# Side-chain swaps in a minibinder for an ArsR family regulator

The target is an ArsR family transcriptional regulatory protein from Gloeobacterales, possibly a single domain of it.

Target sequence: MDVQSDYEQRARAFMALSDPTRLQIVELLGSGGESSTSEVAERLGISLPLACHHTKLLVDVGLINKRKEGQTKYVSLNQGLLNALLASLSGRAAR

Starting binder sequence: DDLERVKKLFDAMMLIVDEPGMEEKAYELLDEIYDIIKGNPELLKGYKNGDYGIEDFLEEADEKDPEKFEKVAEVFEKYEKQ

Predicted starting complex, target first:
Amino acid sequence: MDVQSDYEQRARAFMALSDPTRLQIVELLGSGGESSTSEVAERLGISLPLACHHTKLLVDVGLINKRKEGQTKYVSLNQGLLNALLASLSGRAAR
Amino acid sequence: DDLERVKKLFDAMMLIVDEPGMEEKAYELLDEIYDIIKGNPELLKGYKNGDYGIEDFLEEADEKDPEKFEKVAEVFEKYEKQ
């Protein structure tokens, strides 16, 4: 039961990463830390609506955390989940 | 006010984005959106920074219809690159 649900959750997370723009977002947040959504848009050279959409898809699977400070939204990489996801393919997470 | 006008134009884009032959109309709506934003310093700053209620509106529109929102966002992308 939890095993099948875990595979489905991991599959959804990998599917969310299966996009060139979303890979760039993950890389940007991993190397540069927390950023506003507008900074993501600027750094990647994409429109704000597109950046909002792609970050939402990553938030939906838990790979990105989003918080609000005043009127600005900030996104950060859930490094723990990303690491666990990658490790699950090598068997290291079982340890 | 100018933000409400932009929101209405964005909603109109959401309505037409799946309609065949509406590409020119979508660009006309975008021209009007950018004219309003560029003519309003507070709104322009909010658009660039994702504040002034703009990101909240975008998130709400995305939640209403994610497939149409993605298509509208791609129109913004094509428009901004031309």

All structures and effects on binding described here are computed, and none has been measured in an experiment.

## 1. D56F + E80R

In the starting binder, D56 forms salt bridges with the target's K68 and K73, while E80 rests against target S47. With both swapped, the modelled interaction gets much weaker. The variant cannot be placed reliably, so its contacts are unknown. Removing acids from a binder that faces several lysines is a plausible cause. The starting design remains the parent, the best design so far and the basis for the next swaps.

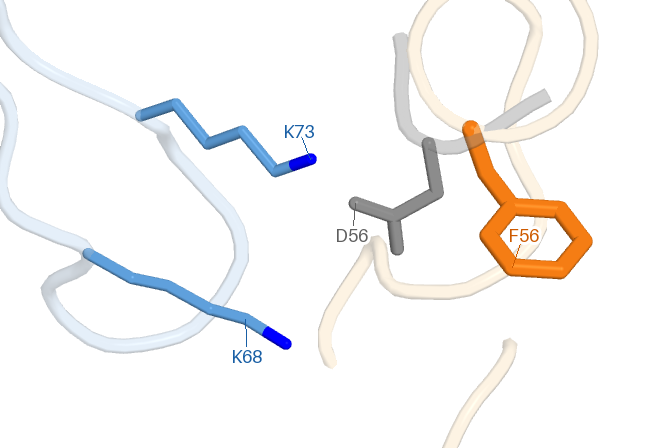
D56F near target K68 and K73, with the old side chain in gray, the new one in orange and target residues in blue. Throughout, dashed lines are the polar contacts of just the one model drawn; the text counts only contacts that most of the models share.

## 2. I54V + L58F

Both positions lie in binder helix 4, where I54 grazes target L48 and L58 packs against target L48, P49 and C52. The modelled interaction gets stronger, and this variant becomes the parent. V54 and F58 keep the same partners. The larger ring probably covers this nonpolar patch more fully, although its effect is not separated from that of V54.

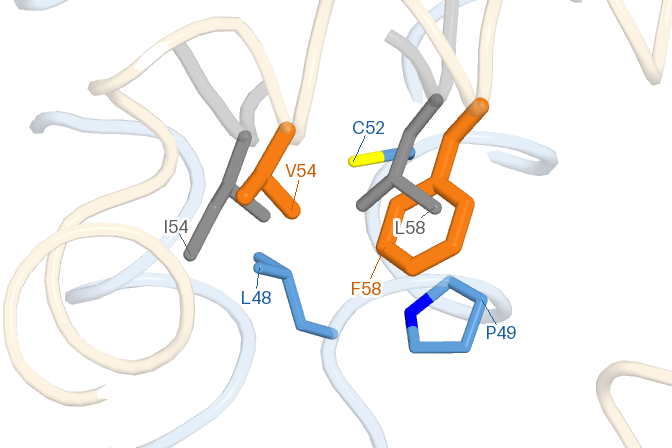
L58F and I54V with target L48, P49 and C52.

## 3. E63V + E77A

Binder E63 lies against target K56. E77, in helix 5, packs on target I46 and L50 and hydrogen-bonds to the backbone of target S47. These swaps weaken the modelled interaction, and the parent stays. Both new side chains make only glancing contact, and binder E55 loses its salt bridge to target K66. Alanine cannot accept a hydrogen bond through its side chain, which may explain part of the loss.

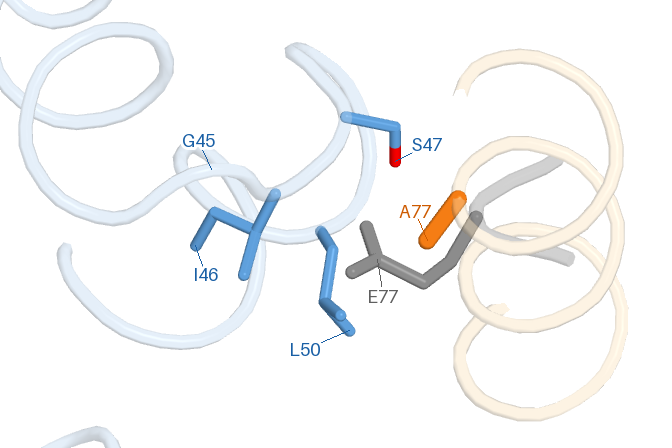
E77A beside target G45, I46, S47 and L50.

## 4. M13A + D62A

Binder M13 has no lasting contact with the target, whereas D62 hydrogen-bonds to target H53 and packs against H53 and K56. The modelled interaction is far weaker, so neither swap is kept. A62 only brushes K56. Binder E77 also loses its hold on target S47 and L50, though D51 gains a hydrogen bond to target T72. Alanine is probably too small for position 62, but M13A could also disturb the binder's fold.

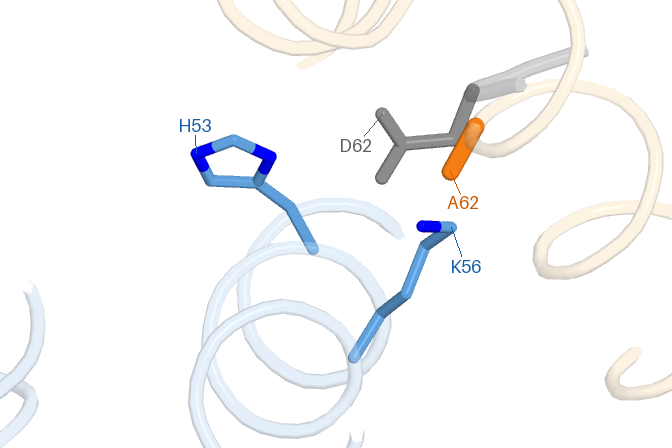
D62A with target H53 and K56.

## 5. N49H + E70D

In the parent, N49 lightly touches target S38 and E70 packs on target H53. A large weakening of the modelled interaction follows, and the variant is dropped. Binder H49 makes no steady contact, while D70 gains a hydrogen bond to H53. The binder shifts, bringing F76 against target S47 but breaking its Y47, D51 and D62 contacts with target P49, Q71 and H53, respectively. The rearrangement seems to cost more than the new bond supplies.

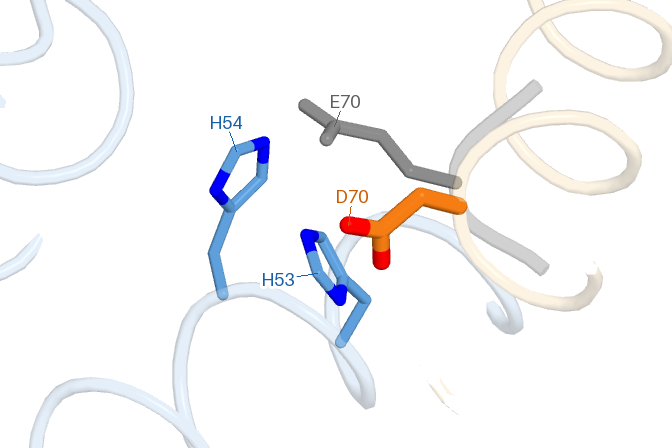
E70D next to target H53 and H54.

## 6. D56W + F69T

Binder D56 pairs with target K73, and F69 lies against target P49 and H53. Here the modelled interaction weakens sharply, leaving the parent in place. W56 has no steady partner and T69 scarcely reaches H53. Binder E55 leaves target T37 and K66 for K73, D51 pairs with target K68, and E70 comes near the like-charged target D19. The new salt bridges apparently cannot make up for the lost acid and ring.

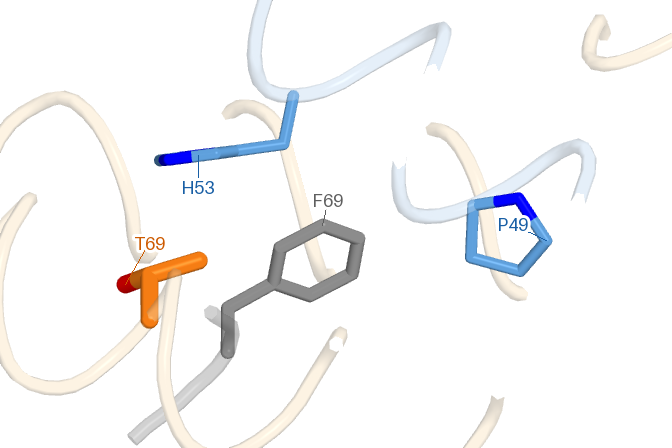
F69T with target P49 and H53.

## 7. Y34M + E77D

Y34, in binder helix 2, makes no steady target contact. E77 touches target I46 and L50 and bonds to the S47 backbone. The pair strengthens the modelled interaction and is carried forward. D77 preserves these contacts, and M34 stays off the interface. A shorter acid might hold the same bond with less flexibility, but the contacts do not explain the gain.

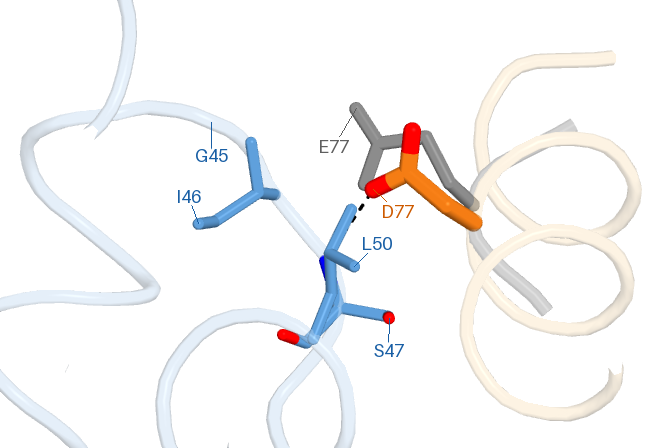
E77D beside target G45, I46, S47 and L50.

## 8. L3F + L15D + D51T + D62F

Binder L3 and L15, in helix 1, have no steady target partners. D51, in a loop, packs on target Q71, and D62 bonds to target H53 and touches K56. The modelled interaction gets stronger, making this variant the new parent.

F3 and D15 remain out of contact, and T51 still meets Q71. F62 gives up the hydrogen bond but spreads across target H53, K56 and L57. Binder K81 now bonds to the backbone of target G45, and E63 forms a salt bridge with K56, despite lying close to target D60. The ring's broader packing is an attractive explanation, though the credit belongs to the swaps as a group.

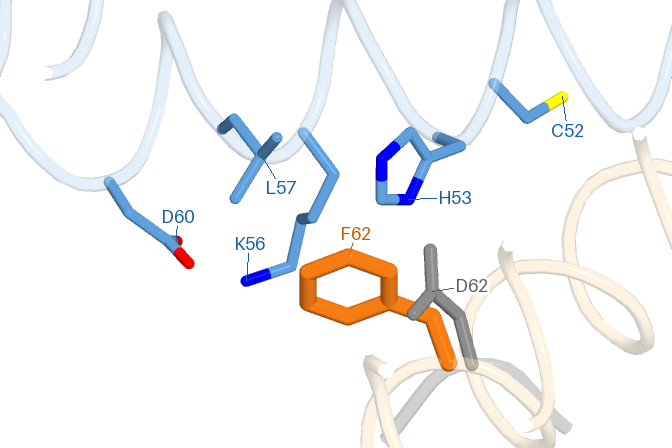
D62F among target C52, H53, K56, L57 and D60.

## 9. E55F + E80S

Binder E55 hydrogen-bonds to target T37, forms a salt bridge with K66 and packs against T37, C52 and K73. E80 touches target S47. The swaps make the modelled interaction much weaker and are discarded. F55 retains the packing but neither polar bond, S80 loses steady contact, and binder Y47 leaves target P49. Filling the space at position 55 is probably insufficient without a carboxylate.

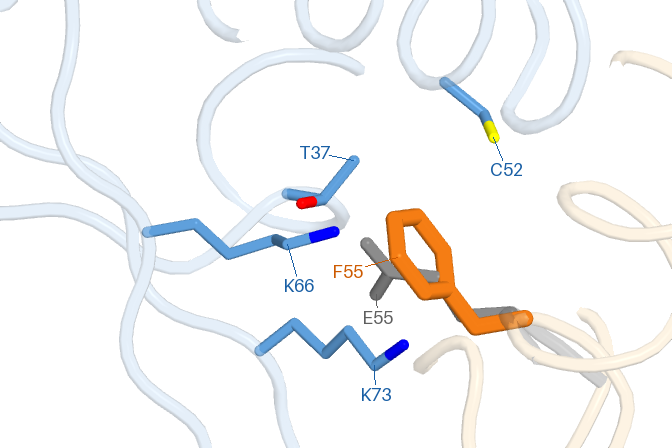
E55F with target T37, C52, K66 and K73.

## 10. E55D + E80D

The same binder glutamates, E55 at target T37 and K66 and E80 at target S47, are each shortened by a methylene group. The modelled interaction again weakens greatly, and the parent stands. D55 loses both polar bonds and only skims target T37, C52 and K73. D80 hardly meets S47, and binder Y47 again leaves target P49. Since charge is conserved, reach appears to matter.

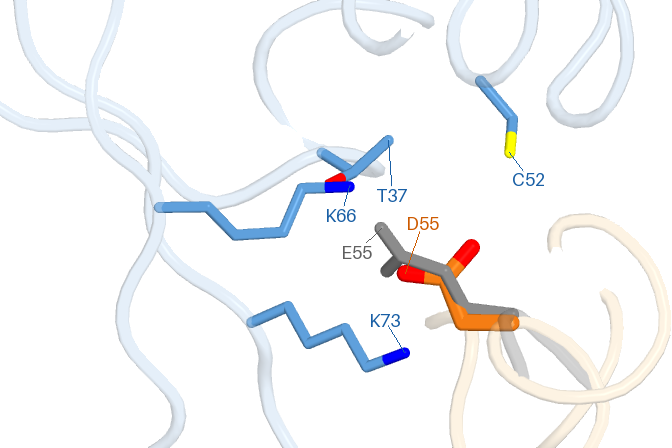
E55D with target T37, C52, K66 and K73.

## 11. Y52N + E70S

Binder Y52 makes a backbone hydrogen bond to target Q71, and E70 packs on target H53. The modelled interaction is essentially unchanged, so the parent is retained. N52 keeps the bond, as expected for one made through the backbone. S70 still touches H53 and adds a hydrogen bond to it, without evident benefit. Neither original side chain seems essential.

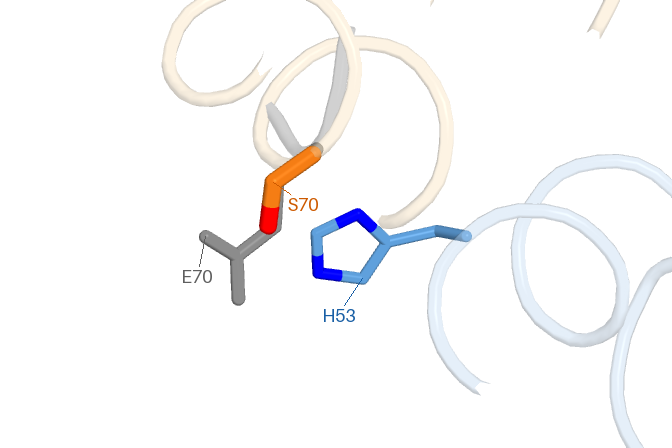
E70S beside target H53.

## 12. Y47V + F69R

Binder Y47 and F69 both pack on target P49, and F69 also meets target H53. Replacing them leaves the modelled interaction far weaker, and the variant is set aside. No trustworthy binding arrangement emerges, so new contacts cannot be assigned. Aromatic rings pack well against proline, and their removal is a likely cause. As in variant 6, the loss of F69 accompanies a large decline, but it is not tested alone.

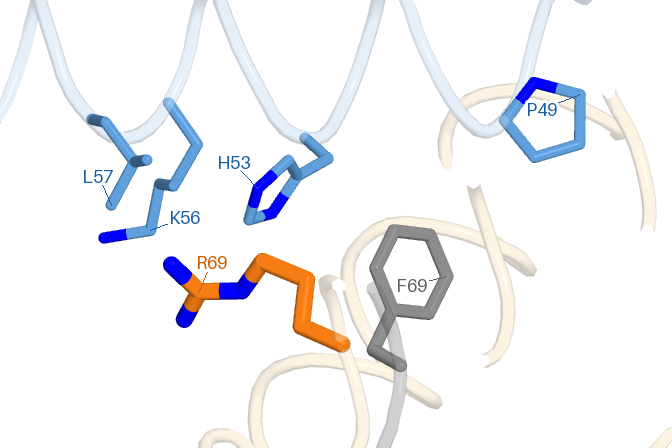
F69R near target P49, H53, K56 and L57.

## 13. F62H + V75Y

The parent's F62 covers target H53, K56 and L57, while V75 has no steady target contact. The modelled interaction holds about level, and the swaps are not adopted. Binder H62 packs on H53 and K56 and hydrogen-bonds to H53, but no longer reaches L57. Y75 stays out of contact, and binder E63 gains packing on K56. A smaller, polar ring seems able to compensate for the lost leucine contact.

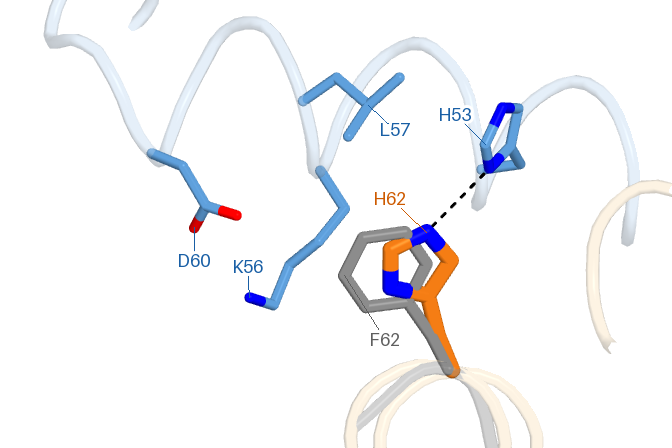
F62H with target H53, K56, L57 and D60.

## 14. E55Y + D56R + E70R + E74D

Binder E55 bonds to target T37 and K66, D56 pairs with target K68 and K73, E70 touches target H53, and E74 grazes target L50. Together the swaps greatly weaken the modelled interaction, and none is kept.

Y55 packs on target L48 and C52 without the polar bonds, and R56 has no steady partner. R70 touches target L50 and H53 but approaches the positively charged target R22. D74 still grazes L50, while binder Y47 leaves target P49. Lost salt bridges and added positive charge near basic target residues probably both contribute.

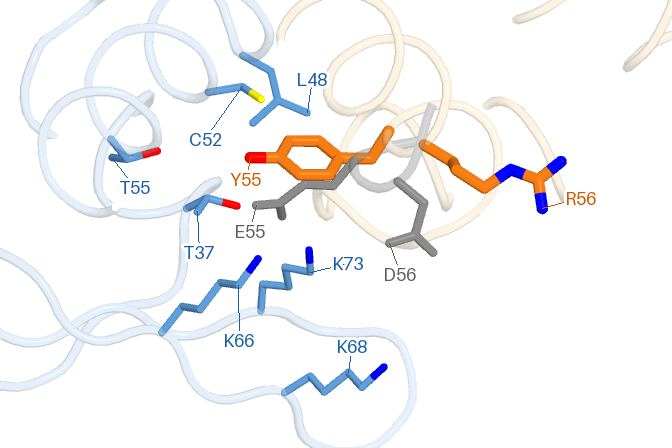
E55Y and D56R amid target T37, L48, C52, T55, K66, K68 and K73.

## 15. F62Y + E70F

Binder F62 rests on target H53, K56 and L57, and E70 also touches H53. There is no appreciable change in the modelled interaction, and the parent stays. Y62 keeps the ring's packing and adds a hydrogen bond to target D60, while F70 reaches both target L50 and H53. Binder Y47 loses target P49 here too, suggesting that this loss alone does not explain the earlier large declines.

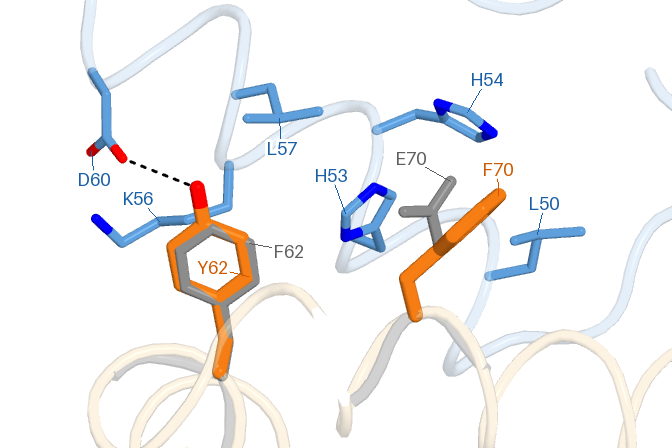
F62Y and E70F with target L50, H53, H54, K56, L57 and D60.

## 16. G50V + F58L

G50, in a binder loop, lightly touches target S38, L48 and Q71. F58 packs on target L48, P49 and C52. The modelled interaction gets weaker, so the parent keeps both residues.

L58 meets the same partners, V50 packs against target T37, S38 and L48, and binder Y47 and D77 add contacts to target L48 and S47, respectively. However, binder Y52 loses its bond to Q71, and E55 no longer packs on T37 or C52. Valine may crowd the loop, and the result also fits the preference for phenylalanine suggested by variant 2.

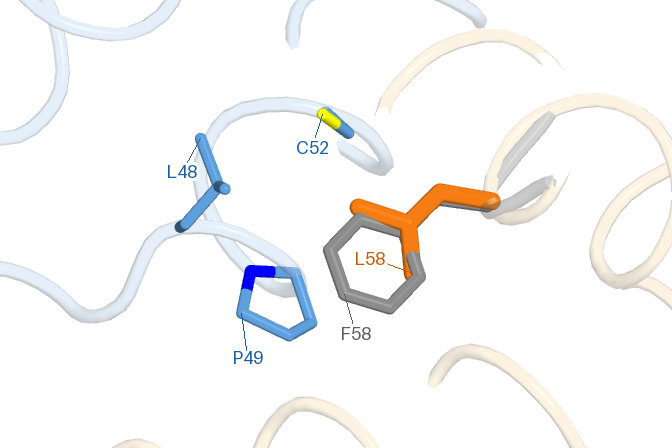
F58L against target L48, P49 and C52.

## 17. E55D + E63I

Binder E55 bonds to target T37 and K66, while E63 pairs with target K56 near the like-charged target D60. The result is a weaker modelled interaction, and the variant is not carried forward. D55 again falls short of its polar partners, I63 only brushes K56, and binder E59 shifts its packing from target K73 to K56. The decline is smaller than in variant 10, so the accompanying swap seems to matter too.

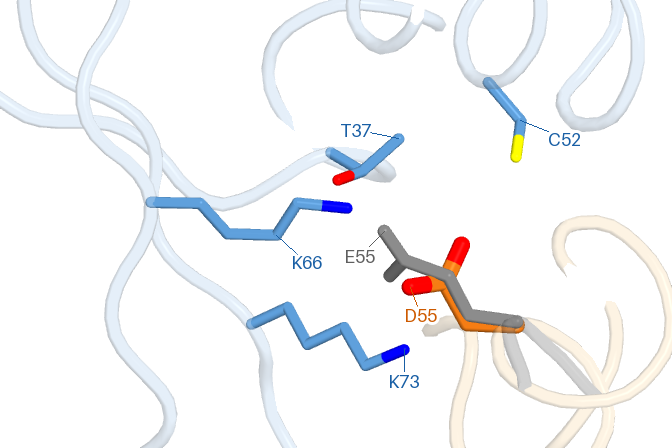
E55D near target T37, C52, K66 and K73.

## 18. F58M + F62N

Binder F58 covers target L48, P49 and C52, and F62 covers target H53, K56 and L57. With both replaced, the modelled interaction weakens and the parent is retained. M58 keeps the same partners. N62 hydrogen-bonds to H53 and touches K56 but no longer packs on H53 or L57. Compared with H62 in variant 13, this suggests that the bond does not substitute for a ring, although M58 may share responsibility.

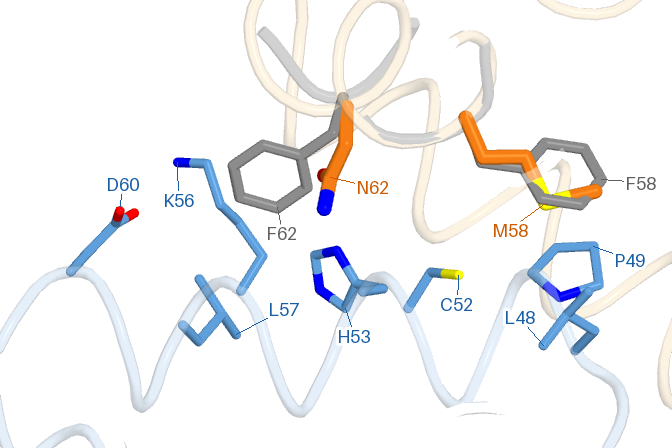
F62N and F58M with target L48, P49, C52, H53, K56, L57 and D60.

## The best design and what the target favors

The best design is variant 8, which carries L3F + L15D + Y34M + D51T + I54V + L58F + D62F + E77D. Its interface is predicted with confidence, and its modelled interaction is much stronger than that of the starting binder.

Final binder sequence: DDFERVKKLFDAMMDIVDEPGMEEKAYELLDEIMDIIKGNPELLKGYKNGTYGVEDFFEEAFEKDPEKFEKVAEVFDKYEKQ

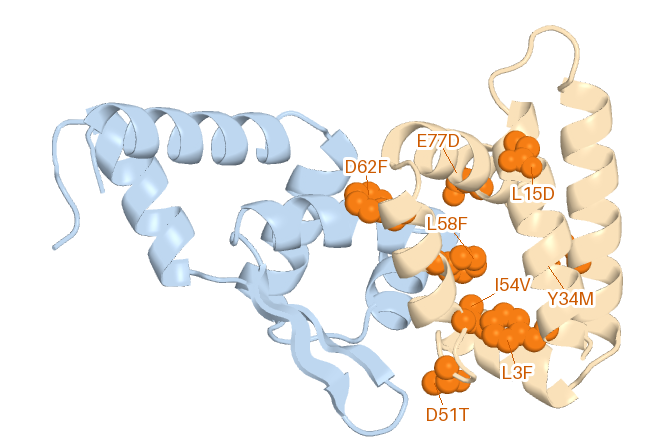
The final complex, with the target in pale blue, the binder in pale orange and side chains that differ from the start as orange spheres.

Binder helices 4 and 5 carry most of the interface. Because the swaps come in groups, preferences at individual positions remain inferences. The predictions favor aromatic side chains over the target surface from L48 to L57: phenylalanine at binder positions 58 and 69, and phenylalanine, tyrosine or histidine at 62. Binder Y47, A73 and F76 complete the packing around target P49.

Facing the target's lysines, the predictions favor acids. Binder position 55 appears to need the full length of glutamate to reach target T37 and K66. D56 and E59 engage target K66, K68 and K73 between them, and E63 pairs with target K56. At the other edge, an acid at binder position 77, aspartate in the best design, holds the backbone of target S47, with E80 packing alongside. Binder positions 52 and 70 accept some uncharged replacements.

The predictions argue against shortening E55, removing the acids at 55 and 56, replacing the central rings with small side chains, or placing arginine near the target's basic residues. Bulk at binder G50 also warrants caution, and an added hydrogen bond is not in itself enough to strengthen the modelled interaction.